Engineer: The target is the restriction endonuclease type IV Mrr domain-containing protein.

Target sequence: MVNSRNKGAAFERFIVNKINNYFSSNNIDKRVKRNLDQYQEKGQADIYLDNFAIECKRYKAGSNMPRNNWWTQTLESAGDKYIPILIWKYDRQKIQCIVPAWLVSDVPRSNKITMMCPLTDLCENMDEILQKAHGC

Starting binder sequence: MKKFRLVLFPNDDEELEEILEILKKYYPGMNLDFSKIKEKGYSILYLELKDDGTISVKIKSPDGKTFTVEIEAVKN

Computed backbone of the complex, before any changes:
Amino acid sequence: MVNSRNKGAAFERFIVNKINNYFSSNNIDKRVKRNLDQYQEKGQADIYLDNFAIECKRYKAGSNMPRNNWWTQTLESAGDKYIPILIWKYDRQKIQCIVPAWLVSDVPRSNKITMMCPLTDLCENMDEILQKAHGC
Amino acid sequence: MKKFRLVLFPNDDEELEEILEILKKYYPGMNLDFSKIKEKGYSILYLELKDDGTISVKIKSPDGKTFTVEIEAVKN
Repeated sequence: MVNSRNKGAAFERFIVNKINNYFSSNNIDKRVKRNLDQYQEKGQADIYLDNFAIECKRYKAGSNMPRNNWWTQTLESAGDKYIPILIWKYDRQKIQCIVPAWLVSDVPRSNKITMMCPLTDLCENMDEILQKAHGC
Repeated sequence: MKKFRLVLFPNDDEELEEILEILKKYYPGMNLDFSKIKEKGYSILYLELKDDGTISVKIKSPDGKTFTVEIEAVKN
């Protein structure tokens, strides 16, 4: 069914709105939007926020875990310039995230060590994550 | 409040060993042995370190079947 592109775009818009609502609610003067160049250029992330590159995956069915190659794709999209974040949703499941563990814990700065959490927990810790990302 | 789950997605055996060496700096008494899994030709898809000290490992057989096994970290 060709409507899978519409599900993906709708999910990206939902994630953008969620992030921007968090910023507004916490008086953070930041705003994100979808990266529309992703349809014209390889290696582009779906959403850029400061030095983060965010990949979004929306699928009908799956386990509660990401597909095997999704983190590798996320690392490739982020490259050397950006911090990778992966966000995905399967039908009737919570929105889940993978982030580098050094953003949320006291572990070595490697994007190969990762943590998983629901999107809600990521949002609850956004201030700490943003501070860590800026080298604080 | 909410805990982030430590879940690792090694691409191959070399990356797995690199990740484990990094984790030993954080968990110095940890010793994980995947040799029996490797002897059977299984590959590791991902693993999770749980709060109770068990490791949940998702593995894939050569014929494509997937299984979850739980192991305990072994001290030196």

Analyst: All structures and binding changes here come from a model's prediction and assessment of each variant's interface, not from measurement.

Engineer: What does Phe4Ile/Ile19Trp/Leu23Trp do to the starting binder?

Analyst: Predicted binding is far weaker, so the start remains the incumbent, our best design so far. Binder loop residue Phe4 rests against target Val104, Met115, Cys117 and Asn125, while Ile19 and Leu23 in the binder's first helix meet target Ile113. The variant cannot be placed reliably. The tryptophans may crowd the interface, but no single swap can be blamed.

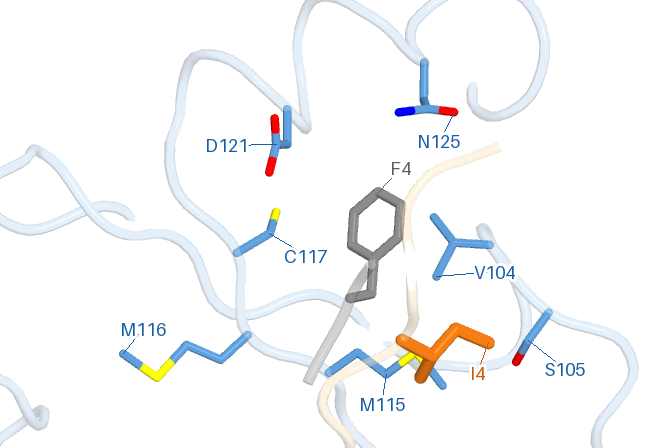
Phe4Ile overlaid on the earlier pose near target Val104, Met115, Cys117 and Asn125, with the old side chain gray, the new one orange and target residues blue. In every panel, a dashed line is a polar contact in that particular model; only those that persist from model to model count as bonds in the text.

Engineer: How about Met1Ser/Arg5Asn/Glu48Phe?

Analyst: This step is predicted to bind better and becomes the incumbent. Binder position 1 has no lasting contact either way, and position 5, in the first strand, keeps its backbone hydrogen bond with target Met116. In the second strand, Phe48 reaches target Met65 and Met116, greasy side chains that the glutamate does not engage. Binder Phe9 also trades target Met65 for Trp71 and Thr114. The added nonpolar contact may help, though the swaps arrive together.

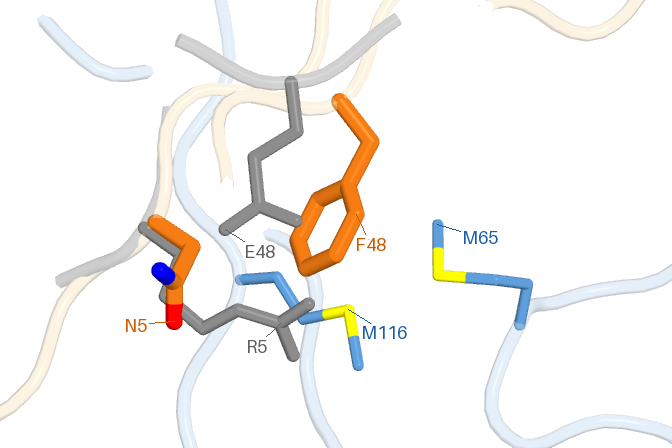
Arg5Asn/Glu48Phe beside target Met65 and Met116.

Engineer: With those carried forward, what does Phe9Leu do?

Analyst: Predicted binding is about the same, so Phe9 stays. From its binder loop, the ring contacts target Trp71, Ile98 and Thr114, whereas leucine contacts Pro66 and Trp71. This patch apparently accepts a nonaromatic hydrophobe too.

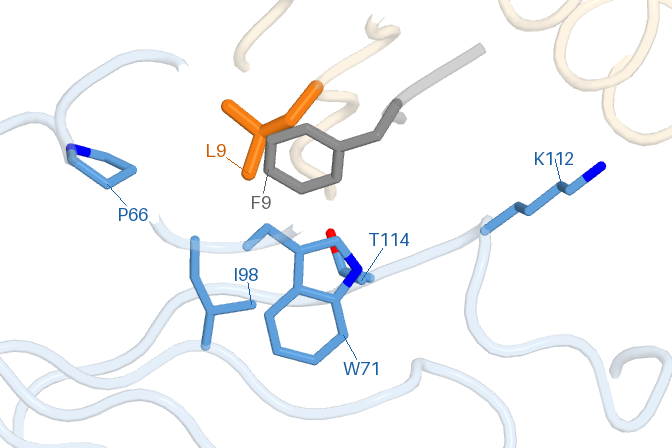
Phe9Leu among target Pro66, Trp71, Ile98 and Thr114.

Engineer: And Leu6Met/Val7Leu/Phe9Leu?

Analyst: That is predicted to destabilize the complex and is dropped. On the binder's first strand, Met6 keeps target Met115 and adds Ile113, while Leu7 exchanges target Met116 for Met65, Pro66 and Ile98. Since Phe9Leu alone is neutral, the cost probably lies in the strand swaps or the combination.

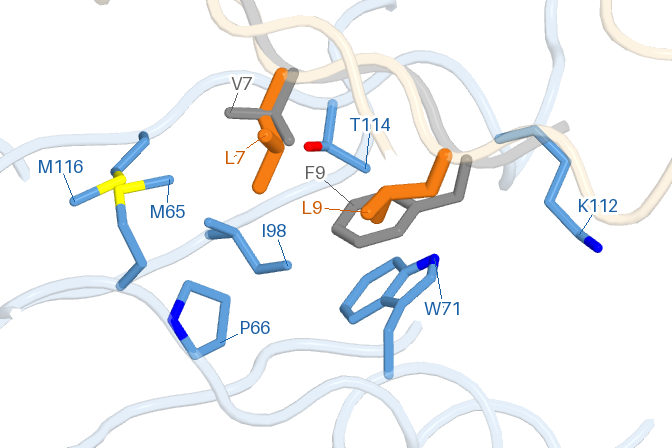
Val7Leu/Phe9Leu near target Met65, Pro66, Trp71, Ile98 and Met116.

Engineer: What happens with Asn11His/Tyr26Arg/Lys58Ala?

Analyst: It is predicted to bind far worse, and the incumbent stands. Binder helix residue Tyr26 lies against target Val107 and Pro108, while binder Asn11 and Lys58 only graze target Lys112 and Asn68, respectively. Losing the tyrosine's packing is a plausible cause, but it is not isolated, and the variant's placement is uncertain.

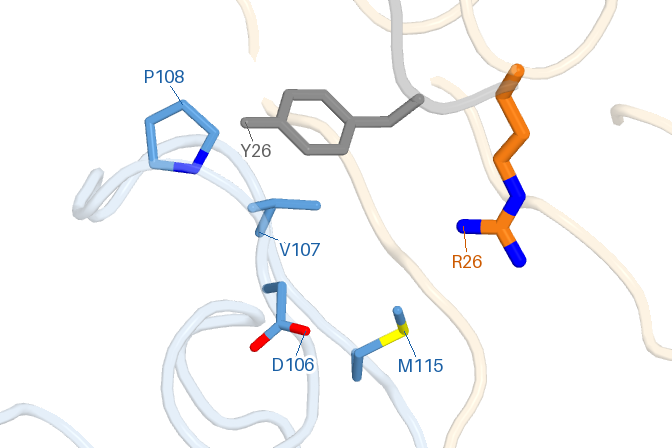
Tyr26Arg overlaid on the earlier pose near target Asp106, Val107 and Pro108.

Engineer: What about Phe67Lys?

Analyst: Predicted binding is essentially unchanged, and the swap is not kept. Neither side chain, on the binder's fourth strand, steadily engages the target.

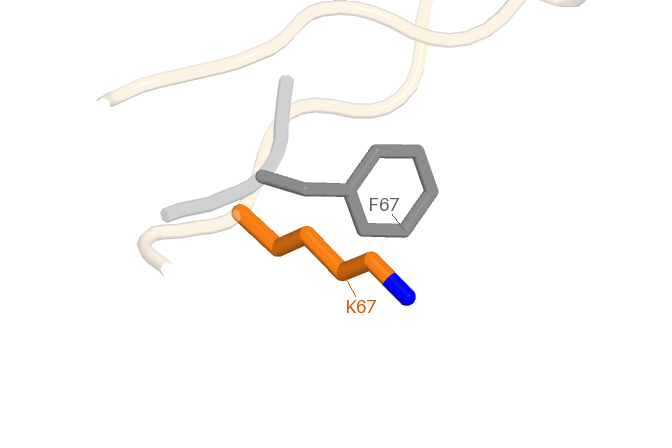
Phe67Lys, with no target residue close enough to draw.

Engineer: And Phe9Lys?

Analyst: Predicted binding is much weaker, so Phe9 remains. Its contacts with target Trp71, Ile98 and Thr114 give way to a complex with no dependable arrangement. Leucine is tolerated here, so the likely problem is placing a charge in a largely nonpolar patch.

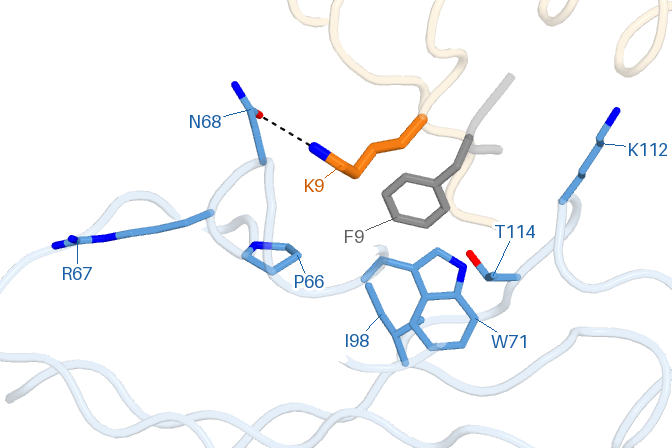
Phe9Lys with target Pro66, Trp71, Ile98 and Thr114.

Engineer: How does Val7Trp fare?

Analyst: It is predicted to bind about as well, leaving the incumbent in place. Tryptophan keeps valine's hydrogen bonds to target Thr114 and contact with Met116, and adds Met65 and Met115. However, the binder shifts, and its Phe4 loses target Val104, Met115 and Cys117. The gains and losses may cancel.

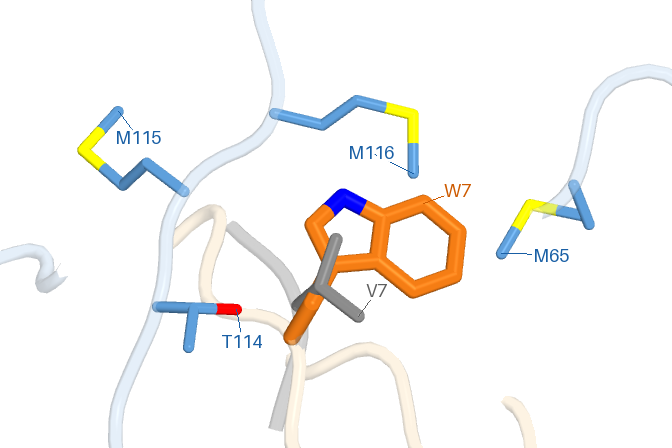
Val7Trp beside target Met65, Thr114, Met115 and Met116.

Engineer: What does Asn5Arg, which restores the starting residue, do?

Analyst: The reversal is predicted to bind worse, so Asn5 stays. Both residues form the same backbone hydrogen bond with target Met116, so the contacts do not explain it. This step does show that the predictions favor asparagine over arginine with everything else held fixed.

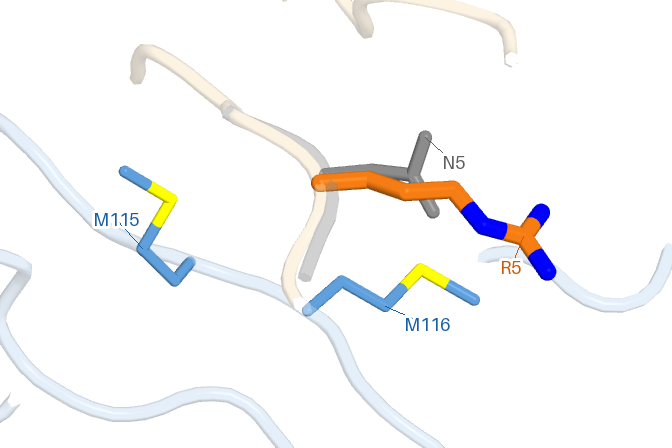
Asn5Arg next to target Met115 and Met116.

Engineer: And Val7Gln?

Analyst: This swap is predicted to destabilize the complex greatly and is discarded. Valine pairs its backbone with target Thr114 and leans on Met116, while the glutamine variant has no trustworthy placement. Since the larger tryptophan is tolerated, polarity is a likelier cause than size.

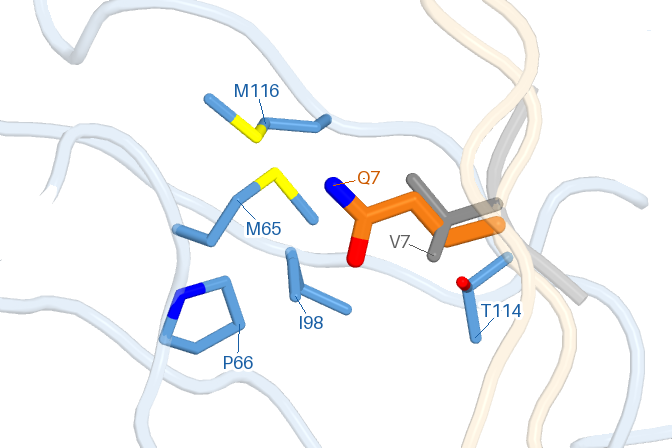
Val7Gln among target Met65, Ile98, Thr114 and Met116.

Engineer: What about Ile19Gln?

Analyst: Predicted binding holds level, and Ile19 is retained. This binder helix residue touches target Lys112 and Ile113, and glutamine keeps only Ile113. The position seems more accepting of polarity than position 7.

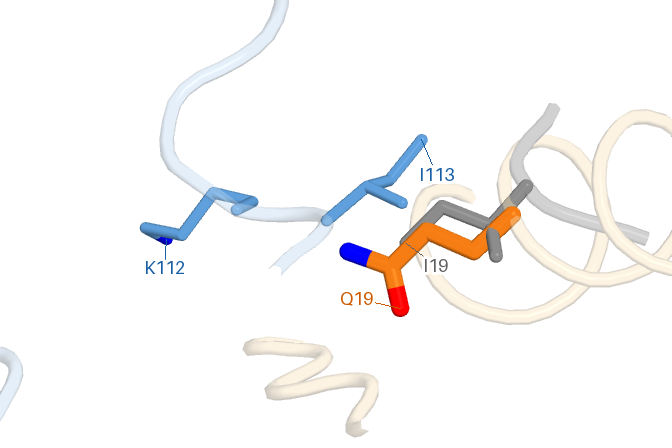
Ile19Gln beside target Lys112 and Ile113.

Engineer: What comes of Asp51Pro?

Analyst: The predicted stability of the complex is much the same, so the incumbent stays. This binder loop position has no persistent target contact either way. Elsewhere, binder Leu23 gains target Ile113 as binder Ile22 loses it, among other exchanges with no apparent net effect.

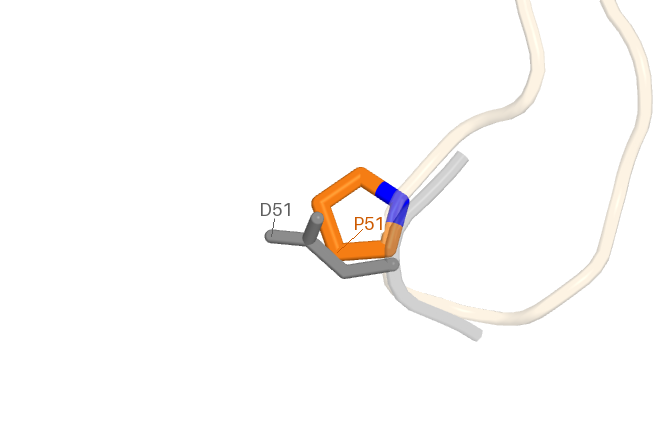
Asp51Pro, with no target residue within drawing range.

Engineer: And Leu32Ser?

Analyst: Predicted binding is stronger, making this the incumbent. Neither residue in this binder loop holds a target contact. Binder Leu23 gains target Ile113 and binder Tyr26 gains target Asp106, while binder Glu15 and Ile22 lose some packing. The helix may settle differently, but similar changes accompany the neutral Asp51Pro, so they do not explain the gain.

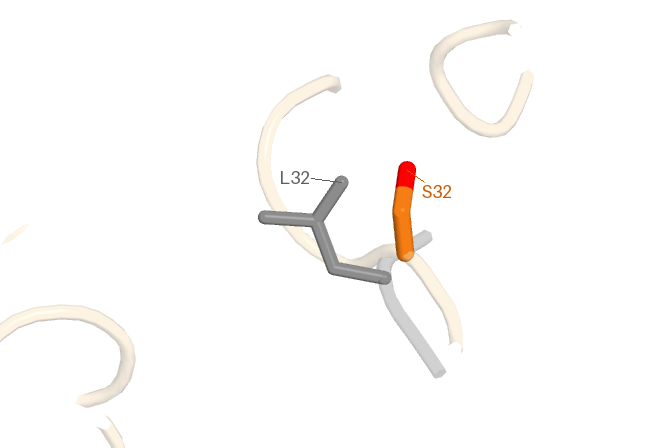
Leu32Ser, with no target residue near enough to show.

Engineer: On that design, what does Lys3Gly do?

Analyst: It leaves predicted binding about where it is and is not adopted. Lysine and glycine in this binder loop both merely brush target Met116, Cys117, Pro118 and Asp121, so the side chain seems to contribute little.

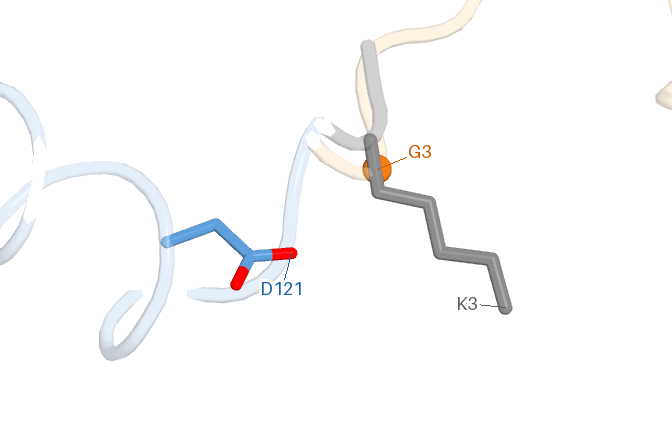
Lys3Gly near target Asp121.

Engineer: How about Ile22Arg?

Analyst: It is predicted to stabilize the complex and joins the incumbent. Arginine preserves this helix position's contact with target Pro108 and adds a hydrogen bond to the backbone of target Arg109. Its long carbon stem can pack while its tip donates the bond, which plausibly explains the improvement.

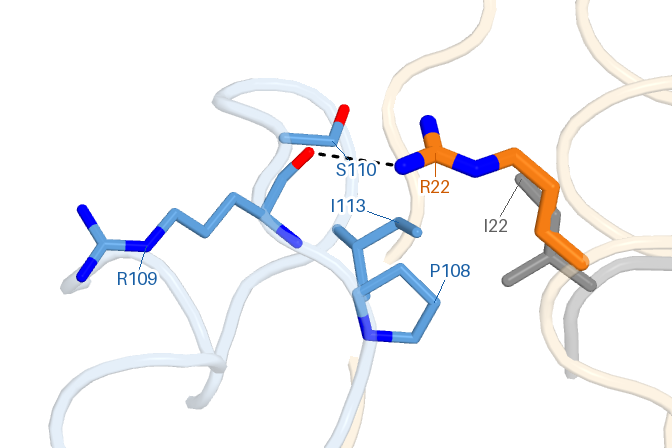
Ile22Arg with target Pro108, Arg109, Ser110 and Ile113.

Engineer: What happens with Phe4Leu/Glu15Lys/Phe48Tyr?

Analyst: This step is predicted to bind far worse, and none of it is kept. In the incumbent, Phe4 nestles among target Val104, Met115, Cys117 and Asn125, binder Glu15 forms a salt bridge with target Lys112, and binder Phe48 meets target Met65. The variant finds no convincing position. Charge repulsion or poorer packing could be responsible, but they cannot be separated.

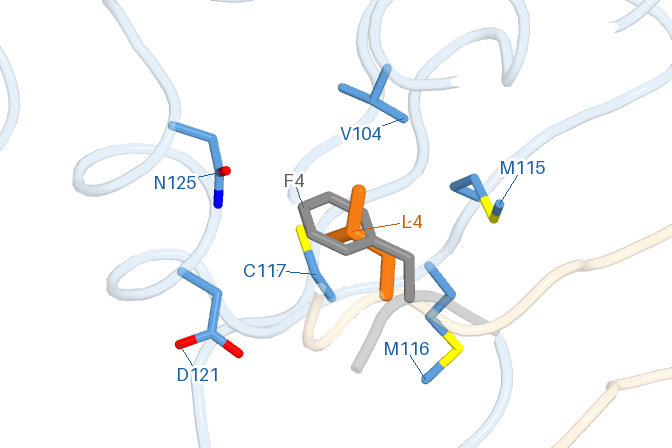
Phe4Leu among target Val104, Met115, Cys117 and Asn125.

Engineer: And Leu23Glu?

Analyst: Predicted binding is far weaker, so Leu23 stays. From the binder helix, leucine covers target Val107 and Ile113. Glutamate keeps only Ile113, and neighboring binder Arg22 loses its hold on target Pro108 and Arg109. A charge against this nonpolar surface probably unsettles the helix's fit.

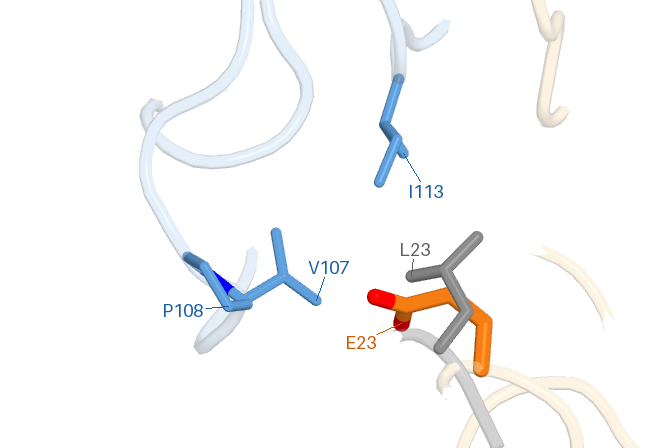
Leu23Glu beside target Val107, Pro108 and Ile113.

Engineer: What does Tyr46Pro do?

Analyst: It is predicted to destabilize the complex severely and is set aside. Both residues touch target Met65, so no lost partner explains it. Proline lacks a backbone amide hydrogen and restricts the chain, so it may distort the binder's second strand.

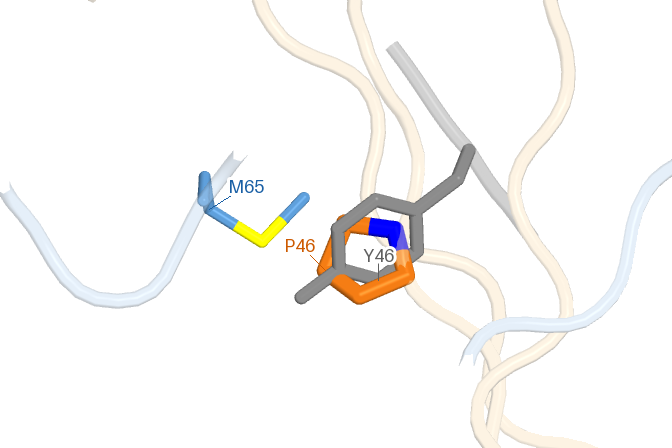
Tyr46Pro near target Met65, with the old binder overlaid on the new pose.

Engineer: What about Lys3Gly now that Arg22 is present?

Analyst: Again, predicted binding is about the same, and Lys3 stays. Both residues skim target Met116, Cys117 and Asp121, and glycine's faint extra contact with target Pro118 makes no evident difference.

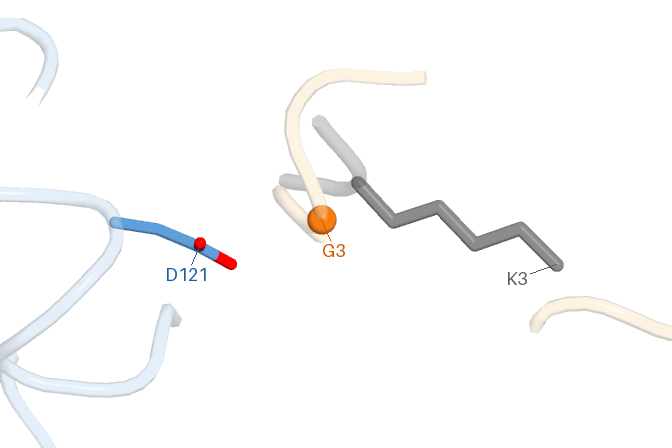
Lys3Gly beside target Asp121.

Engineer: Which design is best overall?

Analyst: The incumbent, carrying Met1Ser/Arg5Asn/Ile22Arg/Leu32Ser/Glu48Phe. It is predicted to bind far better than the start, with a confidently modelled interface.

Final sequence: SKKFNLVLFPNDDEELEEILERLKKYYPGMNSDFSKIKEKGYSILYLFLKDDGTISVKIKSPDGKTFTVEIEAVKN

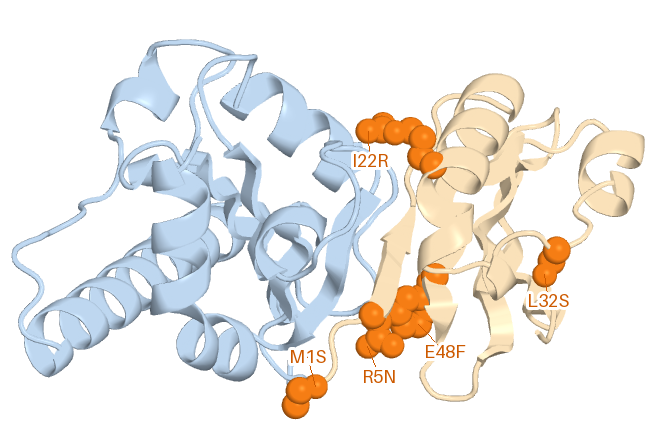
The whole final complex, with the target pale blue, the binder pale orange and side chains that differ from the start as orange spheres.

Engineer: So what does this target want from a binder?

Analyst: The predictions favor a strand whose positions 5 and 7 pair with the backbone of target Met116 and Thr114, with asparagine preferred to arginine at 5. Nonpolar binder side chains surround that pairing. Phe4 meets target Val104, Met115 and Cys117, though it is never swapped alone, and binder Leu6 and Leu8 meet target Met115 and Ile113. Position 7 accepts valine or tryptophan, and position 9 accepts phenylalanine or leucine against target Trp71.

On the binder helix, the favored design sets Leu23 against target Val107 and Ile113, with binder Tyr26 alongside and Arg22 bonding to the backbone of target Arg109. It also retains binder Glu15 opposite target Lys112, and binder Tyr46 and Phe48 on target Met65, although those contacts' separate worth is unknown. Away from the interface, serine is favored over leucine at 32 for unclear reasons.

The predictions argue against glutamine at 7, lysine at 9, glutamate at 23 and proline at 46. They favor keeping the central packing side chains nonpolar and the strands intact.